A binder to this site on the MazG-like NTP pyrophosphohydrolase domain protein from Micrococcaceae had to satisfy two kinds of chemistry at once. One end of the largely helical surface exposed aromatic and aliphatic side chains, while the other was crowded with glutamates and aspartates, whose charges are costly to remove from water.

The target sequence was: MNPDDEKVTAALERARGIVRLLRSECGWTSALTPQKLTPFLIEEAHEVHDAVASGAPDADLVSELGDVLFQILLHAELGRERGAFDLDDIADALSEKLLRRNTHLFNADGSMRSDPQRSVEAAEAAWAEAKRKEKSARS

The starting design was a minibinder of 79 residues: GVDFARMSEDELVALLYSLVEQFRQAKAPHGLTERMQEYRREFKSLAYQLVFAFSQGDAERALRLYNQIRALIREVAAQ

Computed backbone of the complex, before any changes:
Amino acid sequence: MNPDDEKVTAALERARGIVRLLRSECGWTSALTPQKLTPFLIEEAHEVHDAVASGAPDADLVSELGDVLFQILLHAELGRERGAFDLDDIADALSEKLLRRNTHLFNADGSMRSDPQRSVEAAEAAWAEAKRKEKSARS
Amino acid sequence: GVDFARMSEDELVALLYSLVEQFRQAKAPHGLTERMQEYRREFKSLAYQLVFAFSQGDAERALRLYNQIRALIREVAAQ
Repeated sequence: MNPDDEKVTAALERARGIVRLLRSECGWTSALTPQKLTPFLIEEAHEVHDAVASGAPDADLVSELGDVLFQILLHAELGRERGAFDLDDIADALSEKLLRRNTHLFNADGSMRSDPQRSVEAAEAAWAEAKRKEKSARS
Repeated sequence: GVDFARMSEDELVALLYSLVEQFRQAKAPHGLTERMQEYRREFKSLAYQLVFAFSQGDAERALRLYNQIRALIREVAAQ
């Protein structure tokens, strides 16, 4: 792992750790449930939109994206507390979906193909194939 | 008025969605200014406190916080 990857990993782990402590030690966060959280997530999404649409300074956009990340970390901690899932599961679900839907670029193991197909047409074909496989698996 | 002592959790969640939408509508004409950011921080603080008061069964405090949120929304709309 190179130094930049280690720094990102440390920052994310620190944020998760702080949120975990807030859940255990702070009364207002300890009362939260997934149902009570979703209105706040909607508000944070609107704030990201407003920051982008208004051309707000980068620091403001970073702050609003951080508020969205906070909501994701809270949902992860709620899942972990009840033994249902954690932040790793959320990240893995995203990664698996992206790899499955972008086989024009990636091997199943996450590595880049030796012959990546970068055209829009190749992407659309890969997305169509992924949709067919997902539909067939559900039927 | 709102009767927090008899309110279900689902009703609280629906109320929170409504307050978020009302705040968004009141804020929208004014743009992203320092004052609007201050109002947003206050709204979030009051909304989280309302959730906590509700979870503690403190209907009287929940009602006061709800009324504070409504007053905040009116103040933002009047800007």

All structures and changes in binding described here were computed predictions, not measurements. In the starting model, the binder's first helix ran from target Lys36 past Pro39 to Asp50. Its second helix covered target Trp28 and Phe40 and presented basic side chains to the acidic cluster. Each candidate was made from, and compared with, the parent sequence, meaning the best design up to that point.

The first candidate combined Glu9 to Asp with Val13 to Phe, and it ranked worse. In the first helix, Glu9 had hydrogen-bonded to target Thr33 and rested against Lys36, while Val13 had lain against target Gln35 and Lys36. The variant could not be placed reliably on the target, so the effects of the shorter acid and the larger ring remained unresolved.

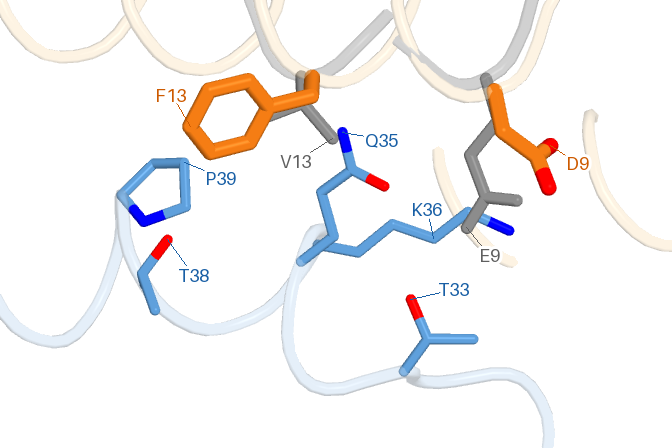
Binder mutations Glu9 to Asp and Val13 to Phe are shown with old side chains in gray, new ones in orange, and target residues, including Thr33, Gln35 and Lys36, in blue. In every panel, a dashed line is a polar contact in that particular model; the text follows the consensus of the predictions, so the two can differ.

With Arg40 to Ser, in the second helix, the modelled interface improved greatly. The arginine had formed salt bridges with target Glu44, Glu47, Glu64 and Asp67, whereas serine only grazed Glu43 and Glu47. However, binder Phe23 and Phe43 now reached target Glu43, and binder Lys27 exchanged its salt bridge to Glu47 for one to Glu43. A bulky residue here may have hindered the seating of both helices, despite its complementary charge. This candidate became the parent sequence.

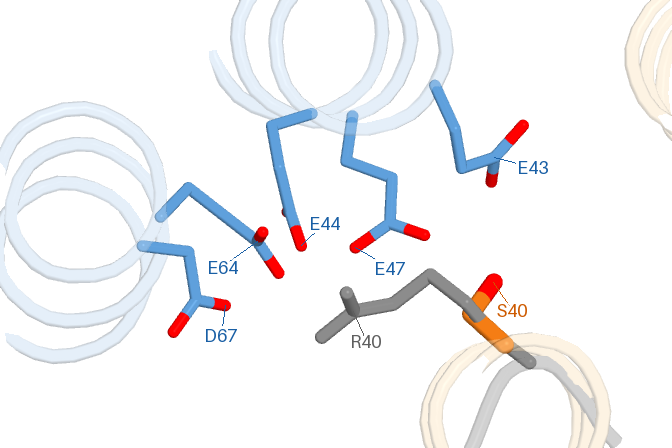
Arg40 to Ser is shown among target Glu43, Glu44, Glu47, Glu64 and Asp67.

Val20 to Arg ranked far worse. Valine had sat against target Pro39 and Glu43 from the middle of the first helix; arginine left the proline, touched target Ile42 and hydrogen-bonded to His46. Among other rearrangements, binder Phe23 lost target Glu43 and binder Lys27 lost its salt bridge to Asp50, suggesting that the long side chain disturbed its neighbours.

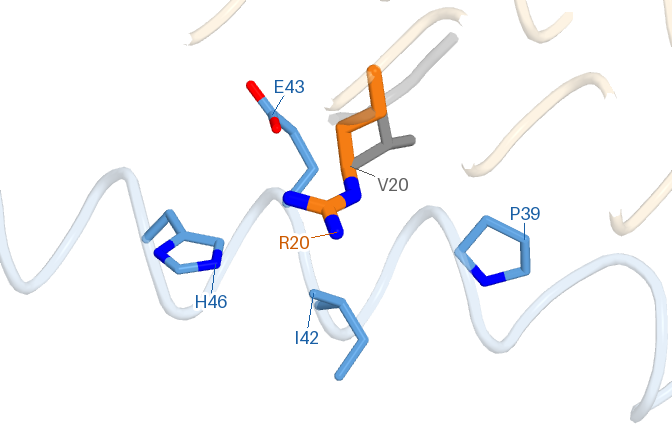
Val20 to Arg is shown with target Pro39, Ile42, Glu43 and His46.

When Gln37 to His was paired with Ala47 to Ser in the second helix, the modelled interface deteriorated. Histidine gave up the glutamine's hydrogen bond to target Asp60 and only brushed Asp60 and Glu64. Serine kept the alanine's contact with target Phe40 but brought a hydroxyl to a nonpolar surface. Either mutation could have been responsible.

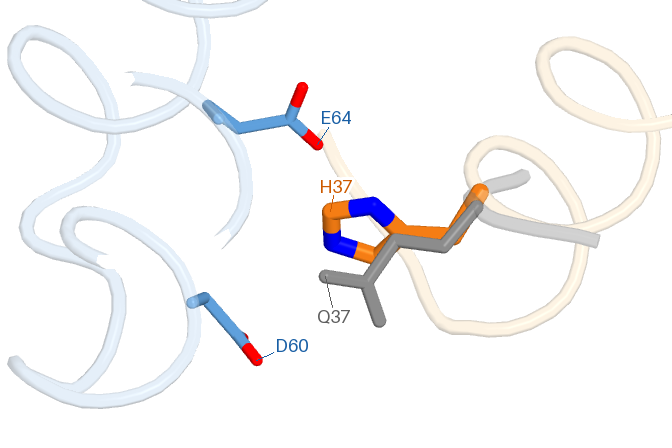
Gln37 to His appears beside target Asp60 and Glu64.

Tyr17 to His left the ranking about the same. The smaller ring in the first helix preserved the hydrogen bond to target Thr38 and the packing against Thr38 and Pro39. Only the contact with target Ile42 disappeared, so it was apparently dispensable. The parent sequence kept its tyrosine.

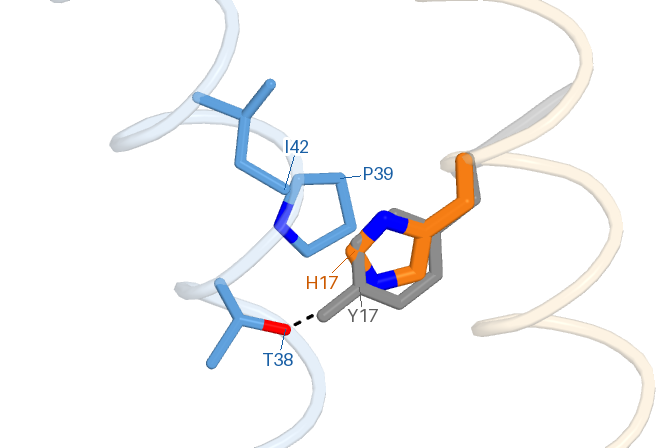
Tyr17 to His is drawn with target Thr38, Pro39 and Ile42.

Gln37 to Lys made no appreciable difference and was not adopted. A salt bridge to target Asp60 replaced the hydrogen bond to the same residue. The added attraction may have been offset by the cost of desolvating and ordering a flexible lysine.

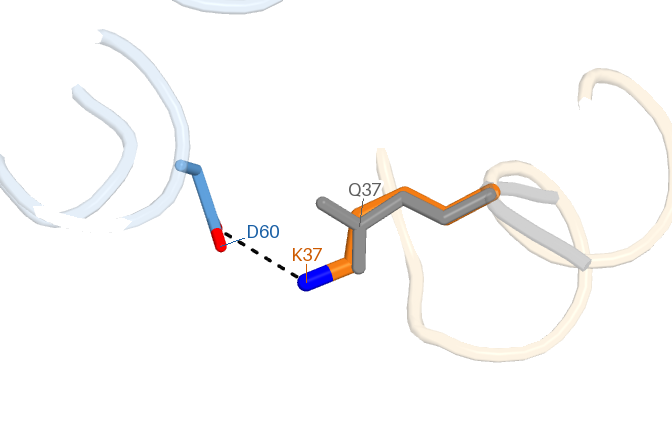
Gln37 to Lys is shown next to target Asp60.

A candidate carrying Val51 to Lys and Phe52 to Val ranked far worse. These second-helix residues had covered the hydrophobic end of the site, Val51 against target Lys36 and Phe40, and Phe52 against target Gly27 and Trp28. No dependable binding arrangement emerged. A positive charge near target Lys36 and the loss of an aromatic ring were both plausible causes.

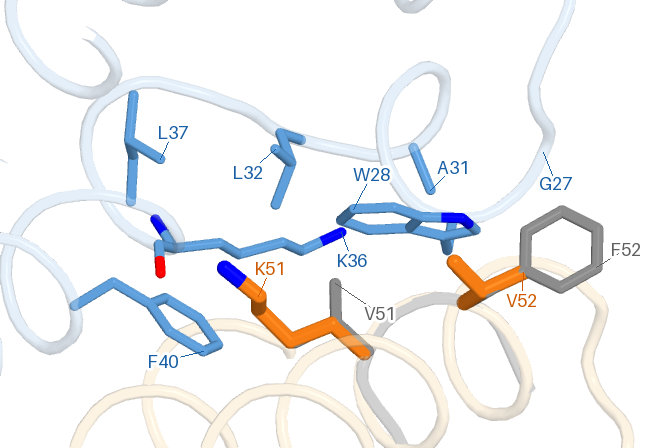
Val51 to Lys and Phe52 to Val are laid onto the earlier design's pose, near target Gly27, Trp28, Lys36 and Phe40.

With Val51 to Tyr alone, the ranking fell sharply. The variant's position on the target was uncertain, leaving no new contacts to interpret. The space that valine had occupied beside target Lys36 and Phe40 probably suited a compact nonpolar group, which neither tyrosine nor lysine offered.

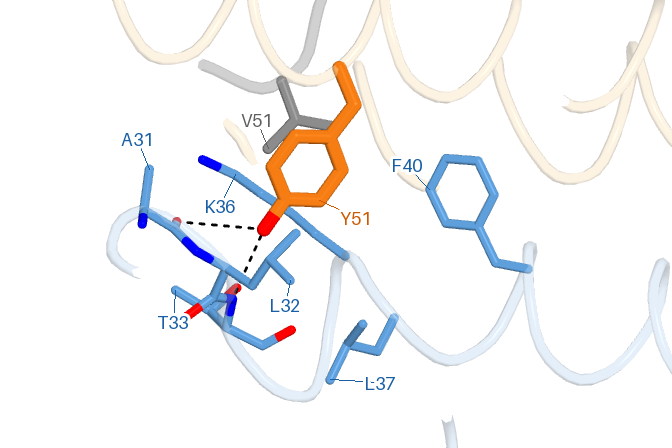
Val51 to Tyr is shown with target Leu32, Lys36, Leu37 and Phe40.

Phe23 to Tyr ranked about level with the parent sequence, which was retained. Both rings lay against target Glu43 from the first helix, and the added hydroxyl found no new partner.

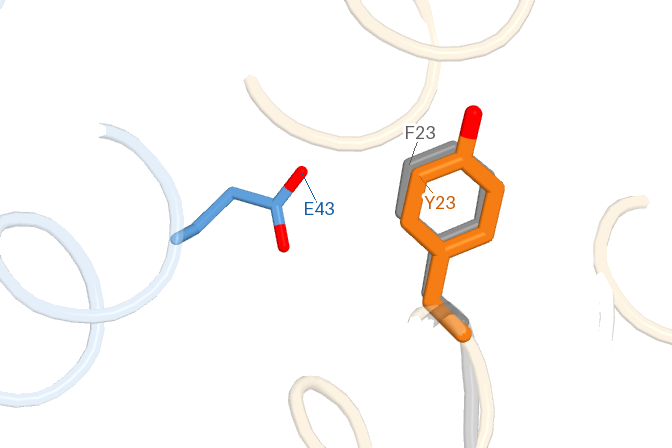
Phe23 to Tyr appears alongside target Glu43.

The modelled interface deteriorated with Lys44 to Arg. From the second helix, lysine had formed salt bridges with target Glu44, Glu47 and Asp67 and leaned against Glu43. Arginine kept Glu44 and Asp67, lost Glu43, and paired with Glu64 instead of Glu47, which passed to binder Lys27. Since the charge was unchanged, the shape and reach of the side chain seemed to matter.

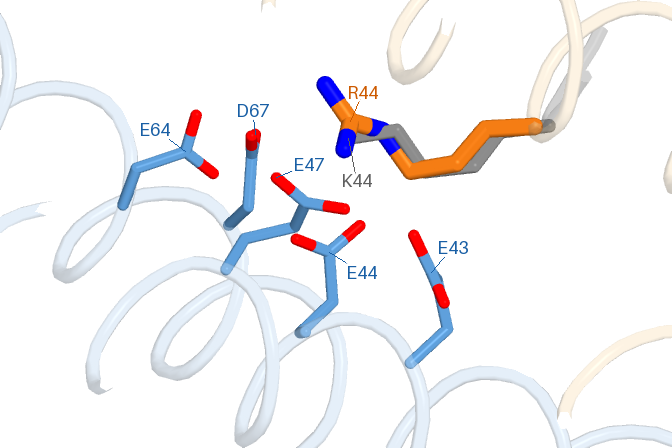
Lys44 to Arg is drawn among target Glu43, Glu44, Glu47, Glu64 and Asp67.

Arg24 to Gln, in the first helix, ranked worse. Both side chains rested against target His46, so the contacts did not explain the result. Removing a positive charge near an acidic surface may have weakened the predicted long-range attraction.

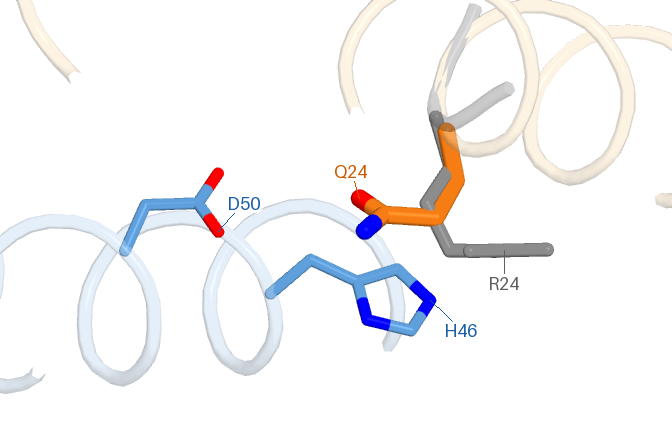
Arg24 to Gln is shown near target His46 and Asp50.

After Val13 to Ile, the modelled interface was essentially unchanged. Isoleucine met target Gln35 and Lys36 just as valine had, its extra carbon bringing no evident benefit, and valine stayed in the parent sequence.

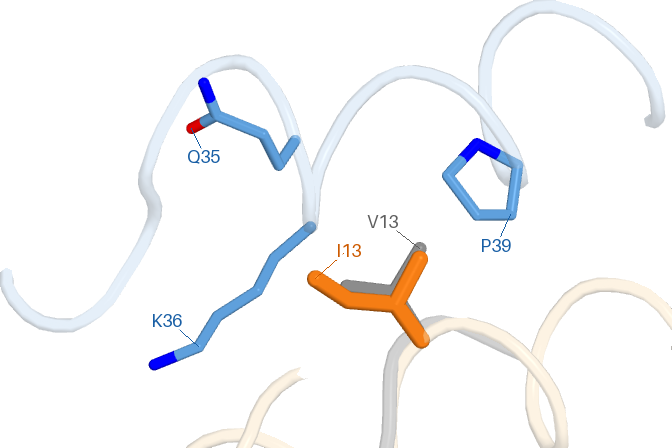
Val13 to Ile appears with target Gln35, Lys36 and Pro39.

Together, Tyr48 to Glu and Phe52 to Ile ranked far worse. Tyr48, in the second helix, had nestled among target Trp28, Leu32 and Phe40 while hydrogen-bonding to Gln71. Glutamate lost Leu32 and Gln71 and placed a charge against the aromatic rings, and Ile52 kept target Trp28 but lost Gly27. New hydrogen bonds from binder Glu9 and Ser55 evidently did not compensate, although the penalty could not be divided between the mutations.

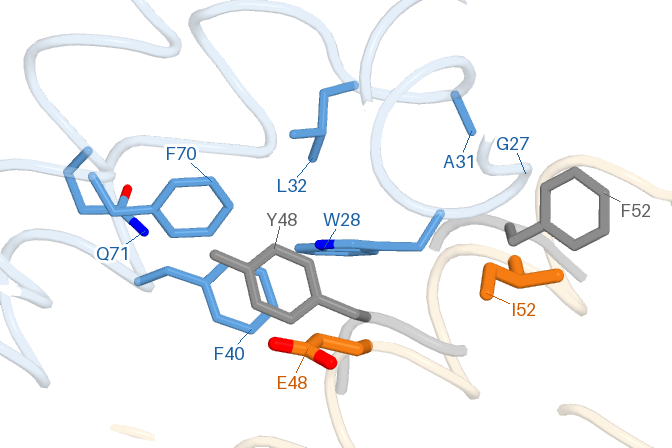
Tyr48 to Glu and Phe52 to Ile are shown with target Gly27, Trp28, Leu32, Phe40 and Gln71.

Combining Arg24 to Tyr with Phe52 to Asn caused the modelled interface to deteriorate. Tyr24 maintained the contact with target His46. Asn52 still touched target Trp28 and hydrogen-bonded to its backbone, but no longer covered Gly27. The cost could have come from the lost charge, the lost phenyl ring, or both.

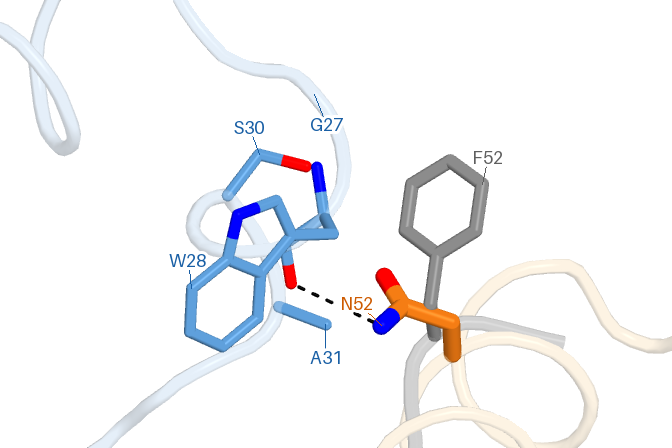
Phe52 to Asn is drawn beside target Gly27, Trp28, Ser30 and Ala31.

The candidate with Tyr17 to His and Leu32 to Tyr ranked better. In the loop between the binder's first two helices, leucine had touched only target Ala51. Tyrosine spread across target Asp50, Ala51, Ala56, Asp60 and Glu64 and hydrogen-bonded to Glu64, while binder Gln37 lost its bond to Asp60. His17 again held target Thr38 and Pro39 without Ile42. Because that mutation had been neutral alone, the gain probably came from Tyr32, which offered both a broad ring and a donor for a carboxylate. Both mutations joined Ser40 in the parent sequence.

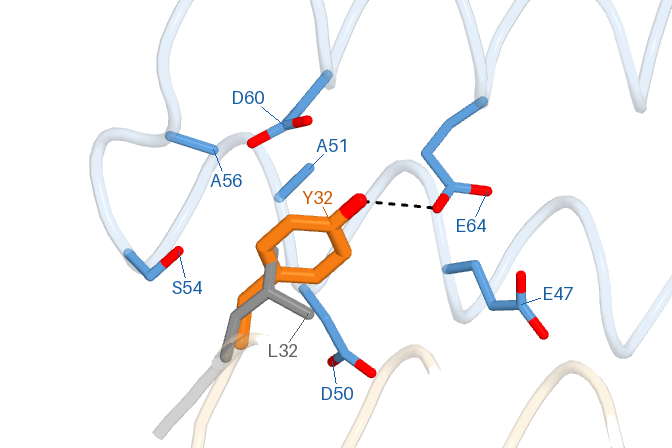
Binder Leu32 to Tyr is shown with target Asp50, Ala51, Ala56, Asp60 and Glu64.

Asn67 to Asp hardly altered the ranking and was not kept. This position lay in the binder's third helix, where neither residue made a persistent contact with the target.

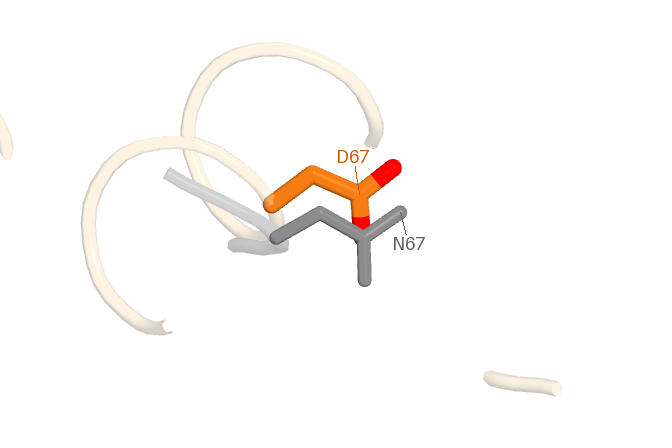
Binder Asn67 to Asp is shown with no target residue close enough to draw.

With Tyr48 to Asn and Val51 to Tyr, the modelled interface deteriorated severely. Asn48 retained only target Phe40, giving up Trp28, Leu32 and Gln71. Tyr51 touched target Lys36 but not Phe40, and binder Val13 lost its contact with Lys36. Tyrosine at position 51 had already been very damaging alone, so the asparagine's share was uncertain.

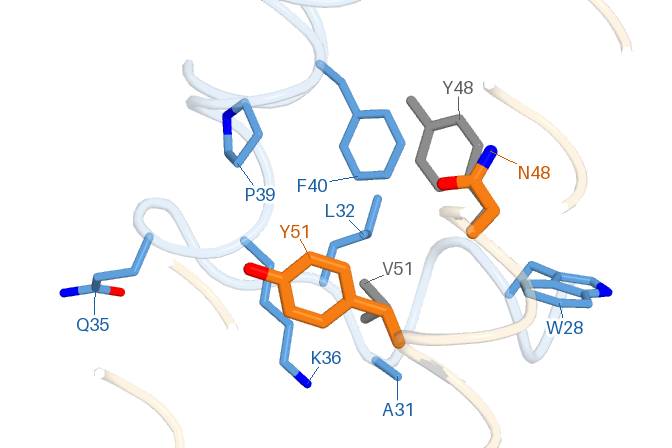
Tyr48 to Asn and Val51 to Tyr appear with target Trp28, Leu32, Lys36 and Phe40.

His17 to Val together with Ser40 to Tyr ranked far worse. Valine kept target Pro39 but lost the packing and hydrogen bond at Thr38. Where serine had touched target Glu47, tyrosine also reached Glu43 and Glu44, hydrogen-bonding to the latter. Contacts along the first helix shifted, and binder Phe23 and Lys27 lost target Glu43 as Arg24 gained it. This partly reversed the changes seen when serine replaced arginine, consistent with crowding at position 40, although Val17 may also have contributed.

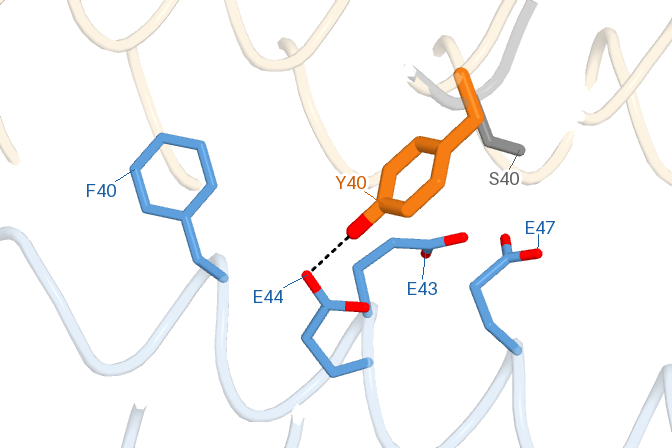
Ser40 to Tyr is drawn with target Phe40, Glu43, Glu44 and Glu47.

Phe43 to Asn, in the second helix, ranked worse. The ring had lain against target Glu43, which asparagine scarcely reached. Binder Phe23, Lys27 and Lys44 also lost that glutamate, with Lys27 turning to target Glu47. The phenylalanine therefore seemed to support a whole group of contacts.

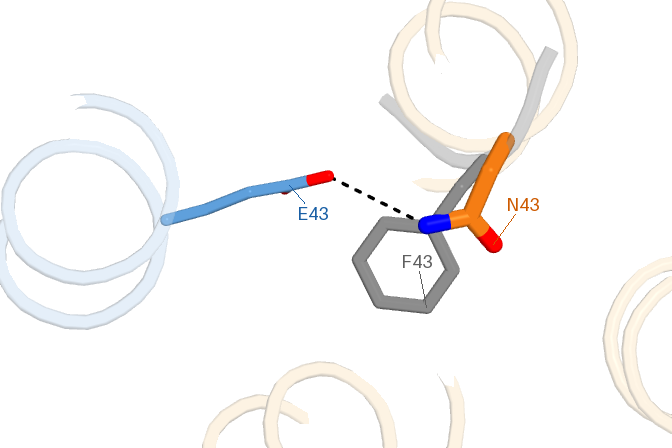
Binder Phe43 to Asn is shown beside target Glu43.

The best design overall carried Tyr17 to His, Leu32 to Tyr and Arg40 to Ser. It ranked far better than the starting design, and its interface was predicted with confidence.

Its sequence was: GVDFARMSEDELVALLHSLVEQFRQAKAPHGYTERMQEYSREFKSLAYQLVFAFSQGDAERALRLYNQIRALIREVAAQ

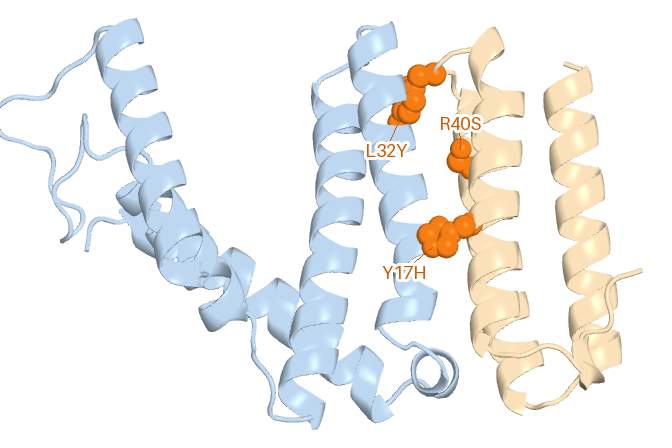
The final complex is shown with the target in pale blue, the binder in pale orange, and the side chains that differ from the start as orange spheres.

At the hydrophobic end of the site, around target Trp28 and Phe40, the predictions favored aromatic residues at binder positions 48 and 52 and a compact valine at 51, although the aromatics were only ever changed in paired mutations. Along the first helix, they favored valine or isoleucine at 13, valine at 20, and a ring at 17 able to hydrogen-bond to target Thr38. Aromatic rings at binder positions 23 and 43 suited the side chain of target Glu43.

At the acidic end, the preferred binder had a small serine at 40, lysine at 44, arginine at 24 and a loop tyrosine at 32 reaching target Glu64, with its Lys27 bridging target Glu43 and Asp50. The predictions argued against long or bulky side chains at 20, 40 and 51, and against trading the rings at 43, 48 and 52 for smaller or charged groups. They favored positive charge where it fitted, and a small residue that let its neighbours meet the target could outrank an arginine surrounded by salt bridges.